# Designing a minibinder against a Flavobacterium DUF4375 protein

The target is a DUF4375 domain-containing protein from Flavobacterium.

Target sequence: MKYSLFIFLFLWPLWGWGQAQPKKKKTPNTTTTAAHSEKSKLPDEIDRTLKLKLAVIQYFVAQPDDKGETLFWQTKGKLTFGIVNYTEAQNPVFKELFIKQYHEMYKEYILMISQGDVAATTTFMQLLVRHELEYRALLTPEQLTLYRNAFQTMETSNRQTYDSYTGLFFSDSLLQAYQNGFR

Starting minibinder: MPRRRRDDEEAEEIIEALANLFALAVEAAENYYKKTGQSKEEYEEEMEDIEEFFEDLIRRYRR

The predicted pose of the binder on its target:
């Protein structure tokens, strides 16, 4: 049984779809050479969580009309409430952020799929990091402590739940890994 | 020759994590309704939408 087909039906032709994309000007000065030729694959933790994050967004993006947007902000909003217990007054602030972030992810996801550009993966990871920092900036110091402690605890004592939450969220260790992976 | 067993196992793990994430979202929606002033009608609509995603995921990758 090949469940990888599900992911490859939506992600597998990613690089192949970009084979015929138009030439872009090569700028060696724009491309930092921090990882020369040998670092073509992502660390295992980043690779696994990125695949899950892509699978999550792929399901929302595949929905008709504005249903994906609605379900994204509702899902992430409800999960956020369960972790940090935000007030009803905070709900519209989170909703507005998540809708904005959904559209930014939607745009980058579509570009990544249609172009199959390897550099698009790095751009998408950078977007996810920016989104996490924006999200954390909405949390009060007390809520941020709850958030960080929840993921630290899950990472060590409830790995299955932790793995699922990394589809929409970052632990401190994961966020640092992403930031180091493109700096 | 290295088997691609790891790729199949990774795909299964991703599907399971995704299914668990939506199950957690259902539980979170119930928790939100119980602890806030959300109307019953709004809660029921959101729950139906989340459950449709969960059931669609399971249908595609049913074991």
């Amino acid at each position: 049984m090949k469940y990888s087909l599900f992911i490859f039906l939506f992600l597998w032709p990613l690089w192949g779809w970009g084979q015929a994309q138009p030439k872009k000007k090569k700028t060696p000065n724009t491309t930092t050479t921090a990882a020369h030729s040998e670092k073509s694959k992502l660390p295992d933790e980043i690779d696994r969580t990125l695949k899950l994050k892509l699978a999550v967004i792929q399901y929302f993006v595949a929905q008709p009309d504005d249903k994906g947007e609605t379900l994204f902000w509702q899902t992430k909003g409800k999960l956020t409430f369960g972790i940090v217990n935000y007030t009803e007054a905070q709900n519209p602030v989170f909703k507005e952020l998540f809708i904005k972030q959904y559209h930014e992810m939607y745009k980058e996801y579509i570009l990544m799929i249609s172009q199959g550009d390897v550099a698009a993966t790095t751009t998408f990871m950078q977007l996810l990091v920016r989104h996490e920092l924006e999200y954390r900036a909405l949390l009060t110091p007390e809520q941020l402590t709850l958030y960080r402690n929840a993921f630290q605890t899950m990472e060590t004592s409830n790995r299955q739940t932790y793995d699922s939450y990394t589809g929409l969220f970052f632990s401190d260790s994961l966020l640092q890994a992403y930031q180091n992976g493109f700096r | 020759m290295p088997r691609r067993r790891r790729d199949d196992e990774e795909a299964e793990e991703i599907i399971e994590a995704l299914a668990n994430l939506f199950a957690l979202a259902v539980e979170a929606a119930e928790n939100y309704y119980k602890k806030t002033g959300q109307s019953k009608e709004e809660y029921e609509e959101e729950m139906e939408d989340i459950e449709e995603f969960f059931e669609d995921l399971i249908r595609r990758y049913r074991r």

All structures and binding effects described here are predicted by computation, and none has been measured.

## The helices and the surface around target Y59

If E52D were the only difference from the starting binder, would predicted binding remain the same? Yes, roughly. E52, in the binder's second helix, forms a salt bridge with target K67, which the shorter aspartate only grazes. Binder F53 also loses target F60 as the pose shifts. The salt bridge seems dispensable, and the starting design remains the parent sequence.

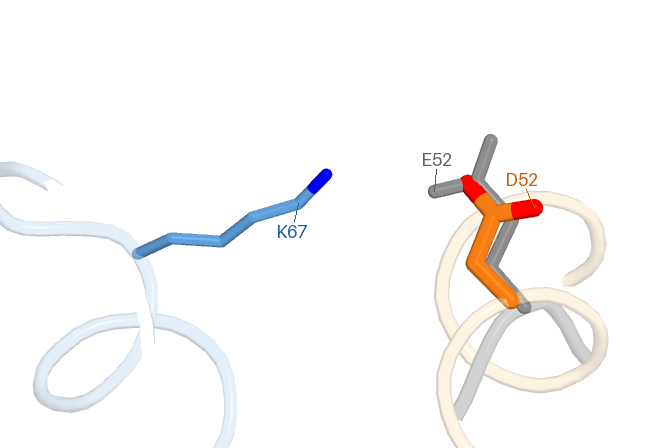
E52D beside target K67, with the old side chain in gray, the new one in orange and target residues in blue. Throughout, dashed lines are the polar contacts of just the one model drawn; the text follows the consensus of the predictions, so the two can differ.

Would you expect A17L to destabilise the complex? No, its stability likely stays about the same. In the first helix, A17 rests against target L52 and makes a backbone hydrogen bond to target S164. Leucine keeps both and adds side-chain contact with target D163 and S164, polar partners that may offer it little. The substitution is not kept.

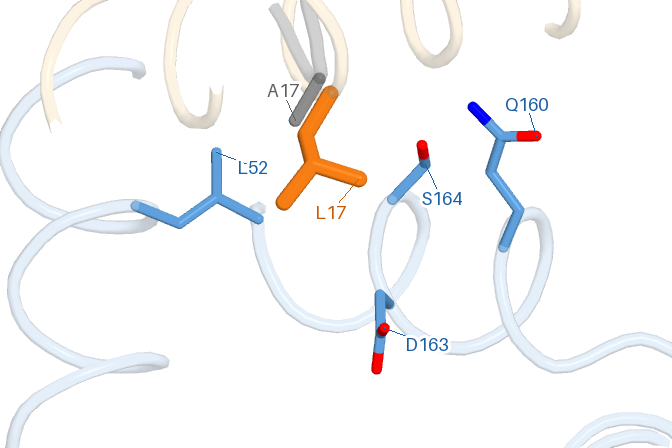
A17L with target L52, Q160, D163 and S164.

Does L57M make this a better binder? Yes, it is predicted to. Leucine and methionine both lie against target Y59 from the second helix, but flexible methionine may fit the ring more comfortably. The pose also moves: binder N20 and A29 gain target Q160 and K78, while binder I14, F22 and Y32 lose their hold on target L52, F60 and Y86, respectively. The benefit may therefore not be local. L57M enters the parent sequence.

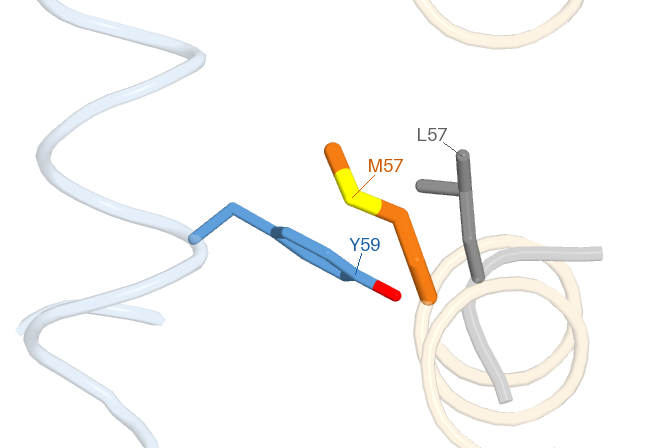
L57M against target Y59.

What happens to binding in the R4E/Y61W mutant? It likely stays put. R4, in the binder's opening loop, only brushes target K23, and glutamate finds no lasting partner. Near the end of the second helix, tryptophan reaches target Y59 where Y61 has no stable contact. This extra aromatic contact brings no evident net gain, and neither substitution is kept.

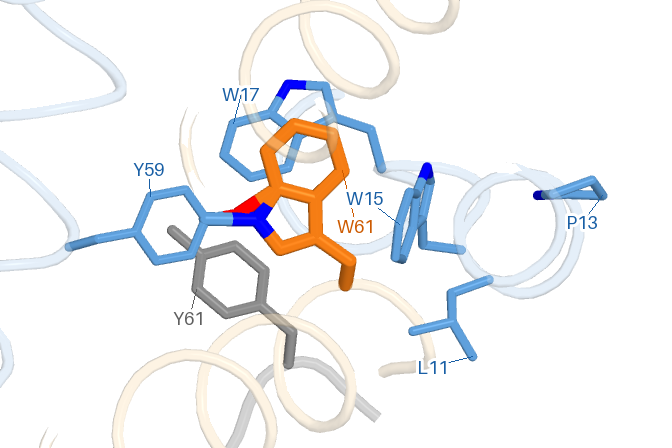
Y61W with target L11, P13, W15, W17 and Y59.

If I15L/F53I were the only difference from the parent sequence, would binding remain the same? Yes, it is predicted to stay about level. Neither residue at binder position 15 holds a contact. F53 nestles among target Y59, F60, Q63 and L71, and isoleucine retains all but Q63, suggesting that an aliphatic side chain can serve this greasy patch. Elsewhere, binder N20 trades target Q160 for S164, and binder A29 leaves target K78. The parent sequence stands.

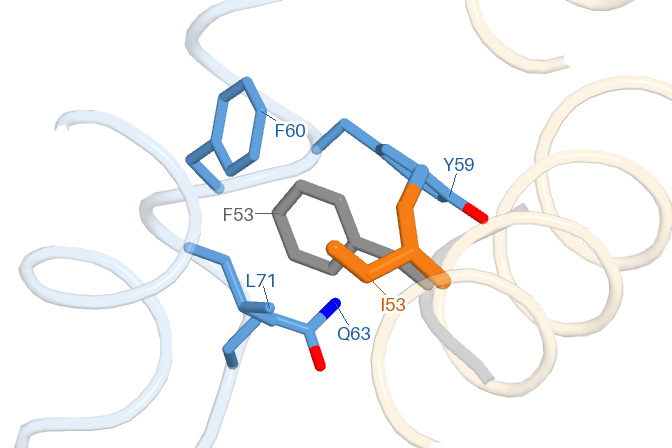
F53I among target Y59, F60, Q63 and L71.

Would you expect I50L to destabilise the complex? No, the complex is likely stabilised. From the second helix, I50 just reaches target L71, and leucine lightly touches both L71 and T75, while binder A29 loses target K78. Such faint contacts hardly explain the gain, though leucine's greater preference for helices may contribute. I50L joins L57M in the parent sequence.

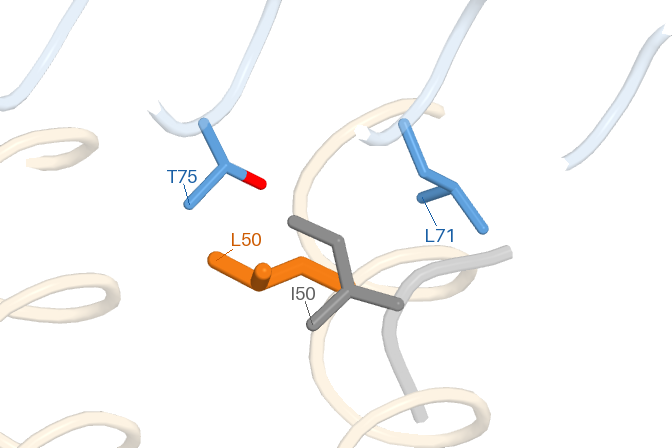
I50L near target L71 and T75.

Does R60H make this a better binder? No, it is predicted to be little different. R60, late in the second helix, lies along target Y59, whereas the shorter histidine only skims it. Arginine's length and charge appear unnecessary here, and the parent sequence is unchanged.

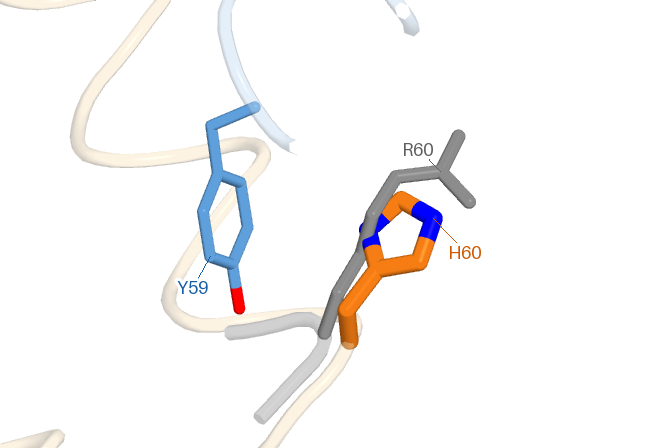
R60H beside target Y59.

## The end of the first helix, near target F81

What happens to binding in the N31K/L50V mutant? It likely goes down. Binder N31 grazes target F81 and G82, and lysine settles more firmly against F81, but valine at position 50 loses leucine's light contact with target L71 and T75. Binder T36 and G37 pick up target E88, while binder N20 loses target Q160. A shorter, less helix-friendly valine is a plausible cause, although the substitutions are not tested separately. Both are dropped.

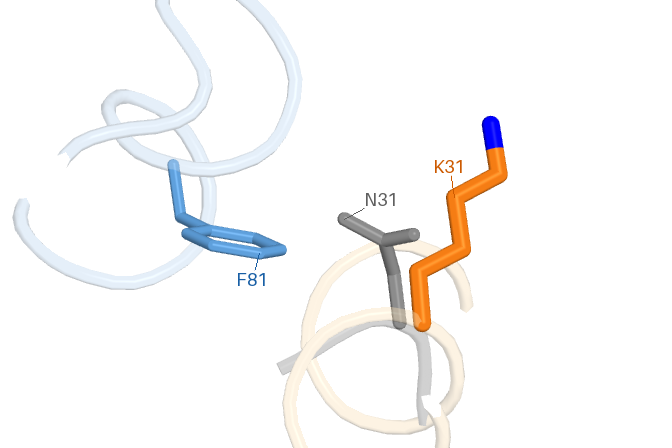
N31K against target F81.

Would predicted binding remain the same if Y32D/D56L were the only difference from the parent sequence? No, it would fall sharply. Binder Y32 leans on target K78 and F81, and binder D56 touches and hydrogen-bonds to target Y59. The mutant cannot be placed reliably on the target, so its contacts are unknown. Aspartate lacks tyrosine's broad ring and leucine cannot make the side-chain hydrogen bond, so either could be responsible. Neither is kept.

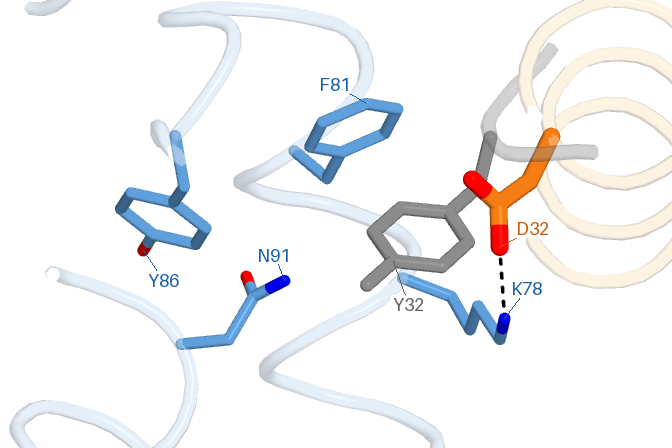
The Y32D site with target K78, F81, Y86 and N91.

## The binder's ends and the rim of the interface

Would you expect D8L to destabilise the complex? No, stability likely stays much the same. Position 8, early in the first helix, has no lasting target contact as aspartate or leucine. The added hydrophobic surface apparently has nothing to cover, and the parent sequence keeps D8.

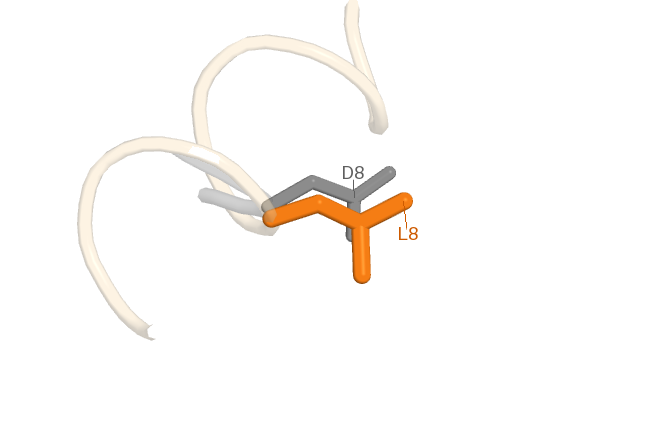
D8L, with no target residue close enough to be drawn.

Does E13Y/E16K make this a better binder? No, the prediction hardly moves. In the first helix, E13 only brushes target R48, while tyrosine lies against target R48 and D163. Lysine at position 16 still touches target Q160 but gives up glutamate's hydrogen bond to it. The changes may offset each other, or both may matter little on this polar rim. Neither is carried forward.

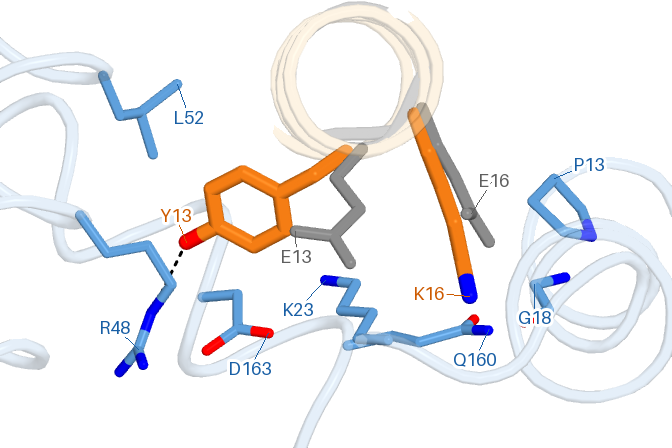
E13Y/E16K with nearby target residues, including R48, Q160 and D163.

What happens to binding in the R63K mutant? It likely stays put. The binder's terminal arginine makes glancing contact with target P13 and W17, and lysine has no regular partner. Such loose contacts probably contribute little, and R63 stays.

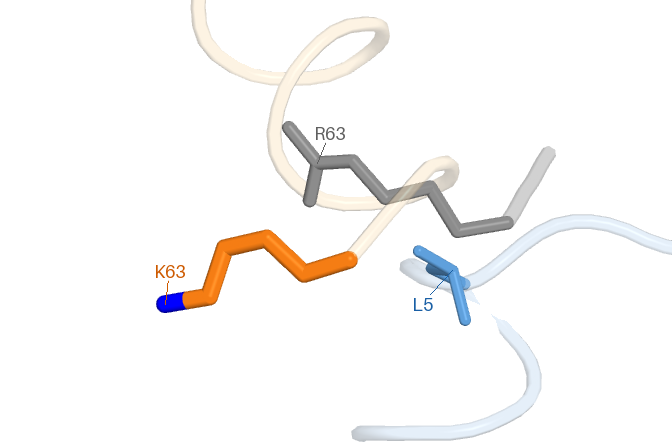
R63K near target L5.

## The central face, around target L71 and K78

If L24R/E46F were the only difference from the parent sequence, would binding remain the same? Yes, it is predicted to change little. Binder L24 touches target T161 and Y165, and arginine keeps only Y165. Binder E46 hydrogen-bonds to target Q74 and forms a salt bridge with target K78; phenylalanine replaces these with packing against target L71, Q74 and K78. That packing, along with a regained salt bridge from binder E52 to target K67, may make up for the losses. The mutant is set aside.

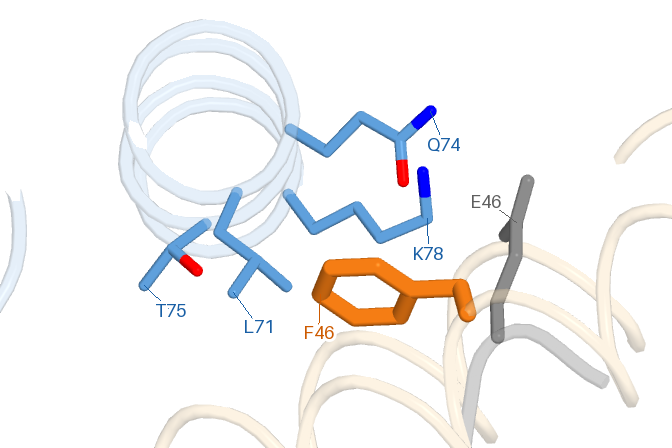
E46F with target L71, Q74, T75 and K78.

Would you expect E10D/F53D to destabilise the complex? Yes, it is likely destabilised by a wide margin. Shortening binder E10 removes its salt bridge with target K51, along with its unfavorable closeness to target D47. Aspartate at position 53 abandons target Y59, F60, Q63 and L71 for a salt bridge with target K67, while binder F22 moves onto Y59 and F60 and binder L21 meets target Y165. Since isoleucine is tolerated at position 53, losing hydrophobic cover there is a reasonable suspect, but E10D may share the blame. Neither is kept.

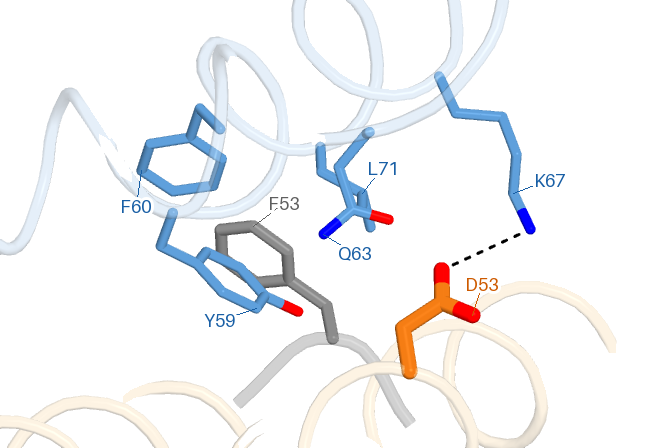
F53D with target Y59, F60, Q63, K67 and L71.

## The first helix and its neighbors, target L52 and T75

Does I14F/R60H make this a better binder? Yes, according to the prediction. Binder I14 only skims target K51, L52 and A55, whereas phenylalanine sits firmly against L52 and A55. H60 rests on target Y59, as arginine does. In the shifted pose, binder Y61 hydrogen-bonds to target Q58 and the backbone of target A55, and binder E10 leaves target D47 and K51. R60H alone makes little difference to the same parent sequence, so the larger ring at position 14 probably drives the gain. Both substitutions are carried forward.

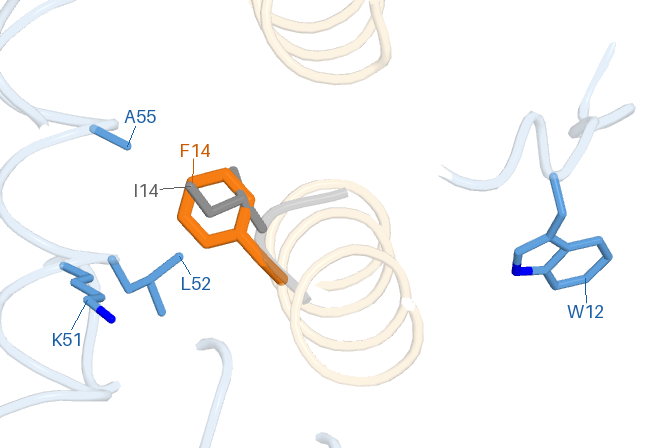
I14F with target W12, K51, L52 and A55.

What happens to binding in the A17D mutant? It likely holds steady. Aspartate preserves alanine's contact with target L52 and its backbone hydrogen bond to target S164. It gains a salt bridge with target R48 but presses against the like-charged target D163, and binder E16 loses its hydrogen bond to target Q160. These effects may cancel, and A17 stays.

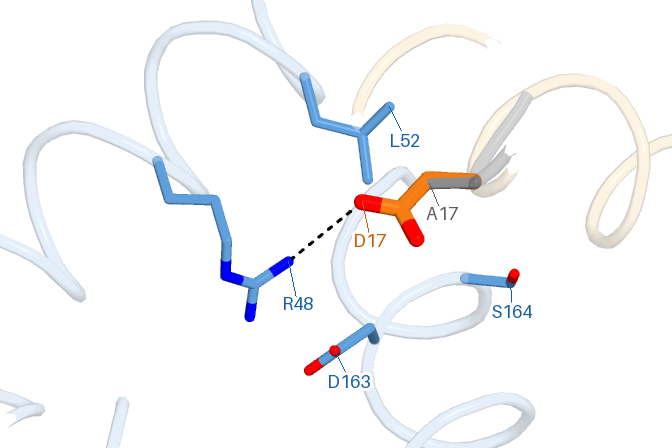
A17D among target R48, L52, D163 and S164.

Would binding remain the same with R5E as the only difference from the parent sequence? Yes, it is expected to stay about the same. At the start of the first helix, neither arginine nor glutamate keeps hold of the target, which probably explains why reversing the charge matters so little. R5 is retained.

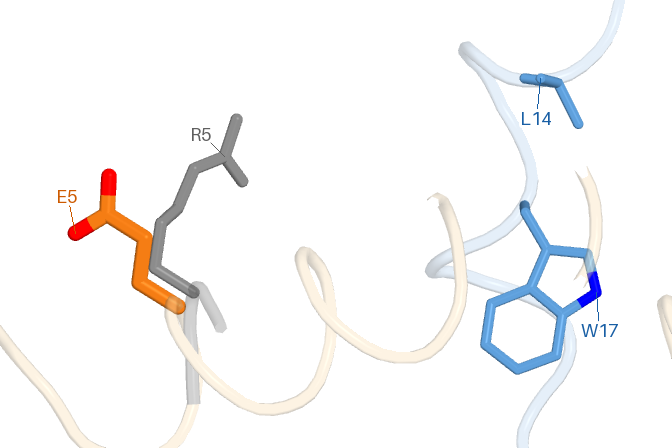
R5E with target L14 and W17.

Would you expect A25V to destabilise the complex? No, stability is likely about unchanged. Binder A25 lightly touches target T75 and L79, and valine fits more closely against both. Binder Y61 meanwhile loses its hydrogen bond to target Q58, which may offset the tighter packing. The substitution is not kept.

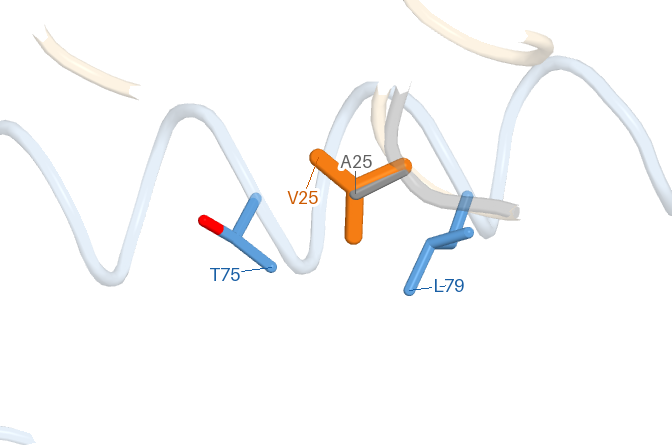
A25V against target T75 and L79.

## What this target wants from a binder

The best design carries I14F/I50L/L57M/R60H. It is predicted to bind far better than the starting design, with a confidently modelled interface.

Final sequence: MPRRRRDDEEAEEFIEALANLFALAVEAAENYYKKTGQSKEEYEEEMEDLEEFFEDMIRHYRR

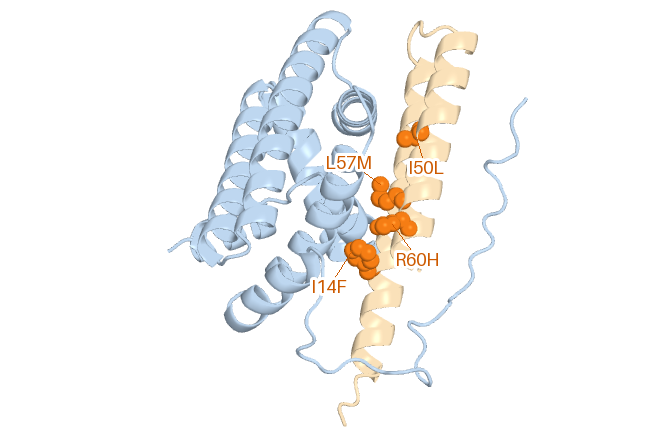
The final complex, with the target in pale blue, the binder in pale orange and side chains that differ from the start as orange spheres.

The predictions favor well-fitted hydrophobic side chains on both helices. On the binder's first helix, they favor a large aromatic at position 14 to cover target L52 and A55. On the second, they favor methionine at 57 against target V56 and Y59, leucine at 50 near target L71 and T75, and a hydrophobic residue at 53 over target Y59, F60 and L71, where phenylalanine and isoleucine both appear to serve.

Binder Y32, against target K78 and F81, and binder D56, against target Y59, are best preserved, although they are only tested together. In the final model, binder L21, L24, A28 and F54 extend the packing, while binder E16, E46 and Y61 supply hydrogen bonds to target Q160, Q74 and Q58. Binder position 17 tolerates alanine, leucine or aspartate, each keeping the backbone hydrogen bond to target S164, and position 60 accepts arginine or histidine.

The predictions argue against aspartate in place of the binder's aromatics at 32 and 53, and against valine at 50, with the caution that each comes paired with another substitution. They show little reward for changing the binder's loosely attached ends, or for adding contacts along the polar rim near target R48 and D163.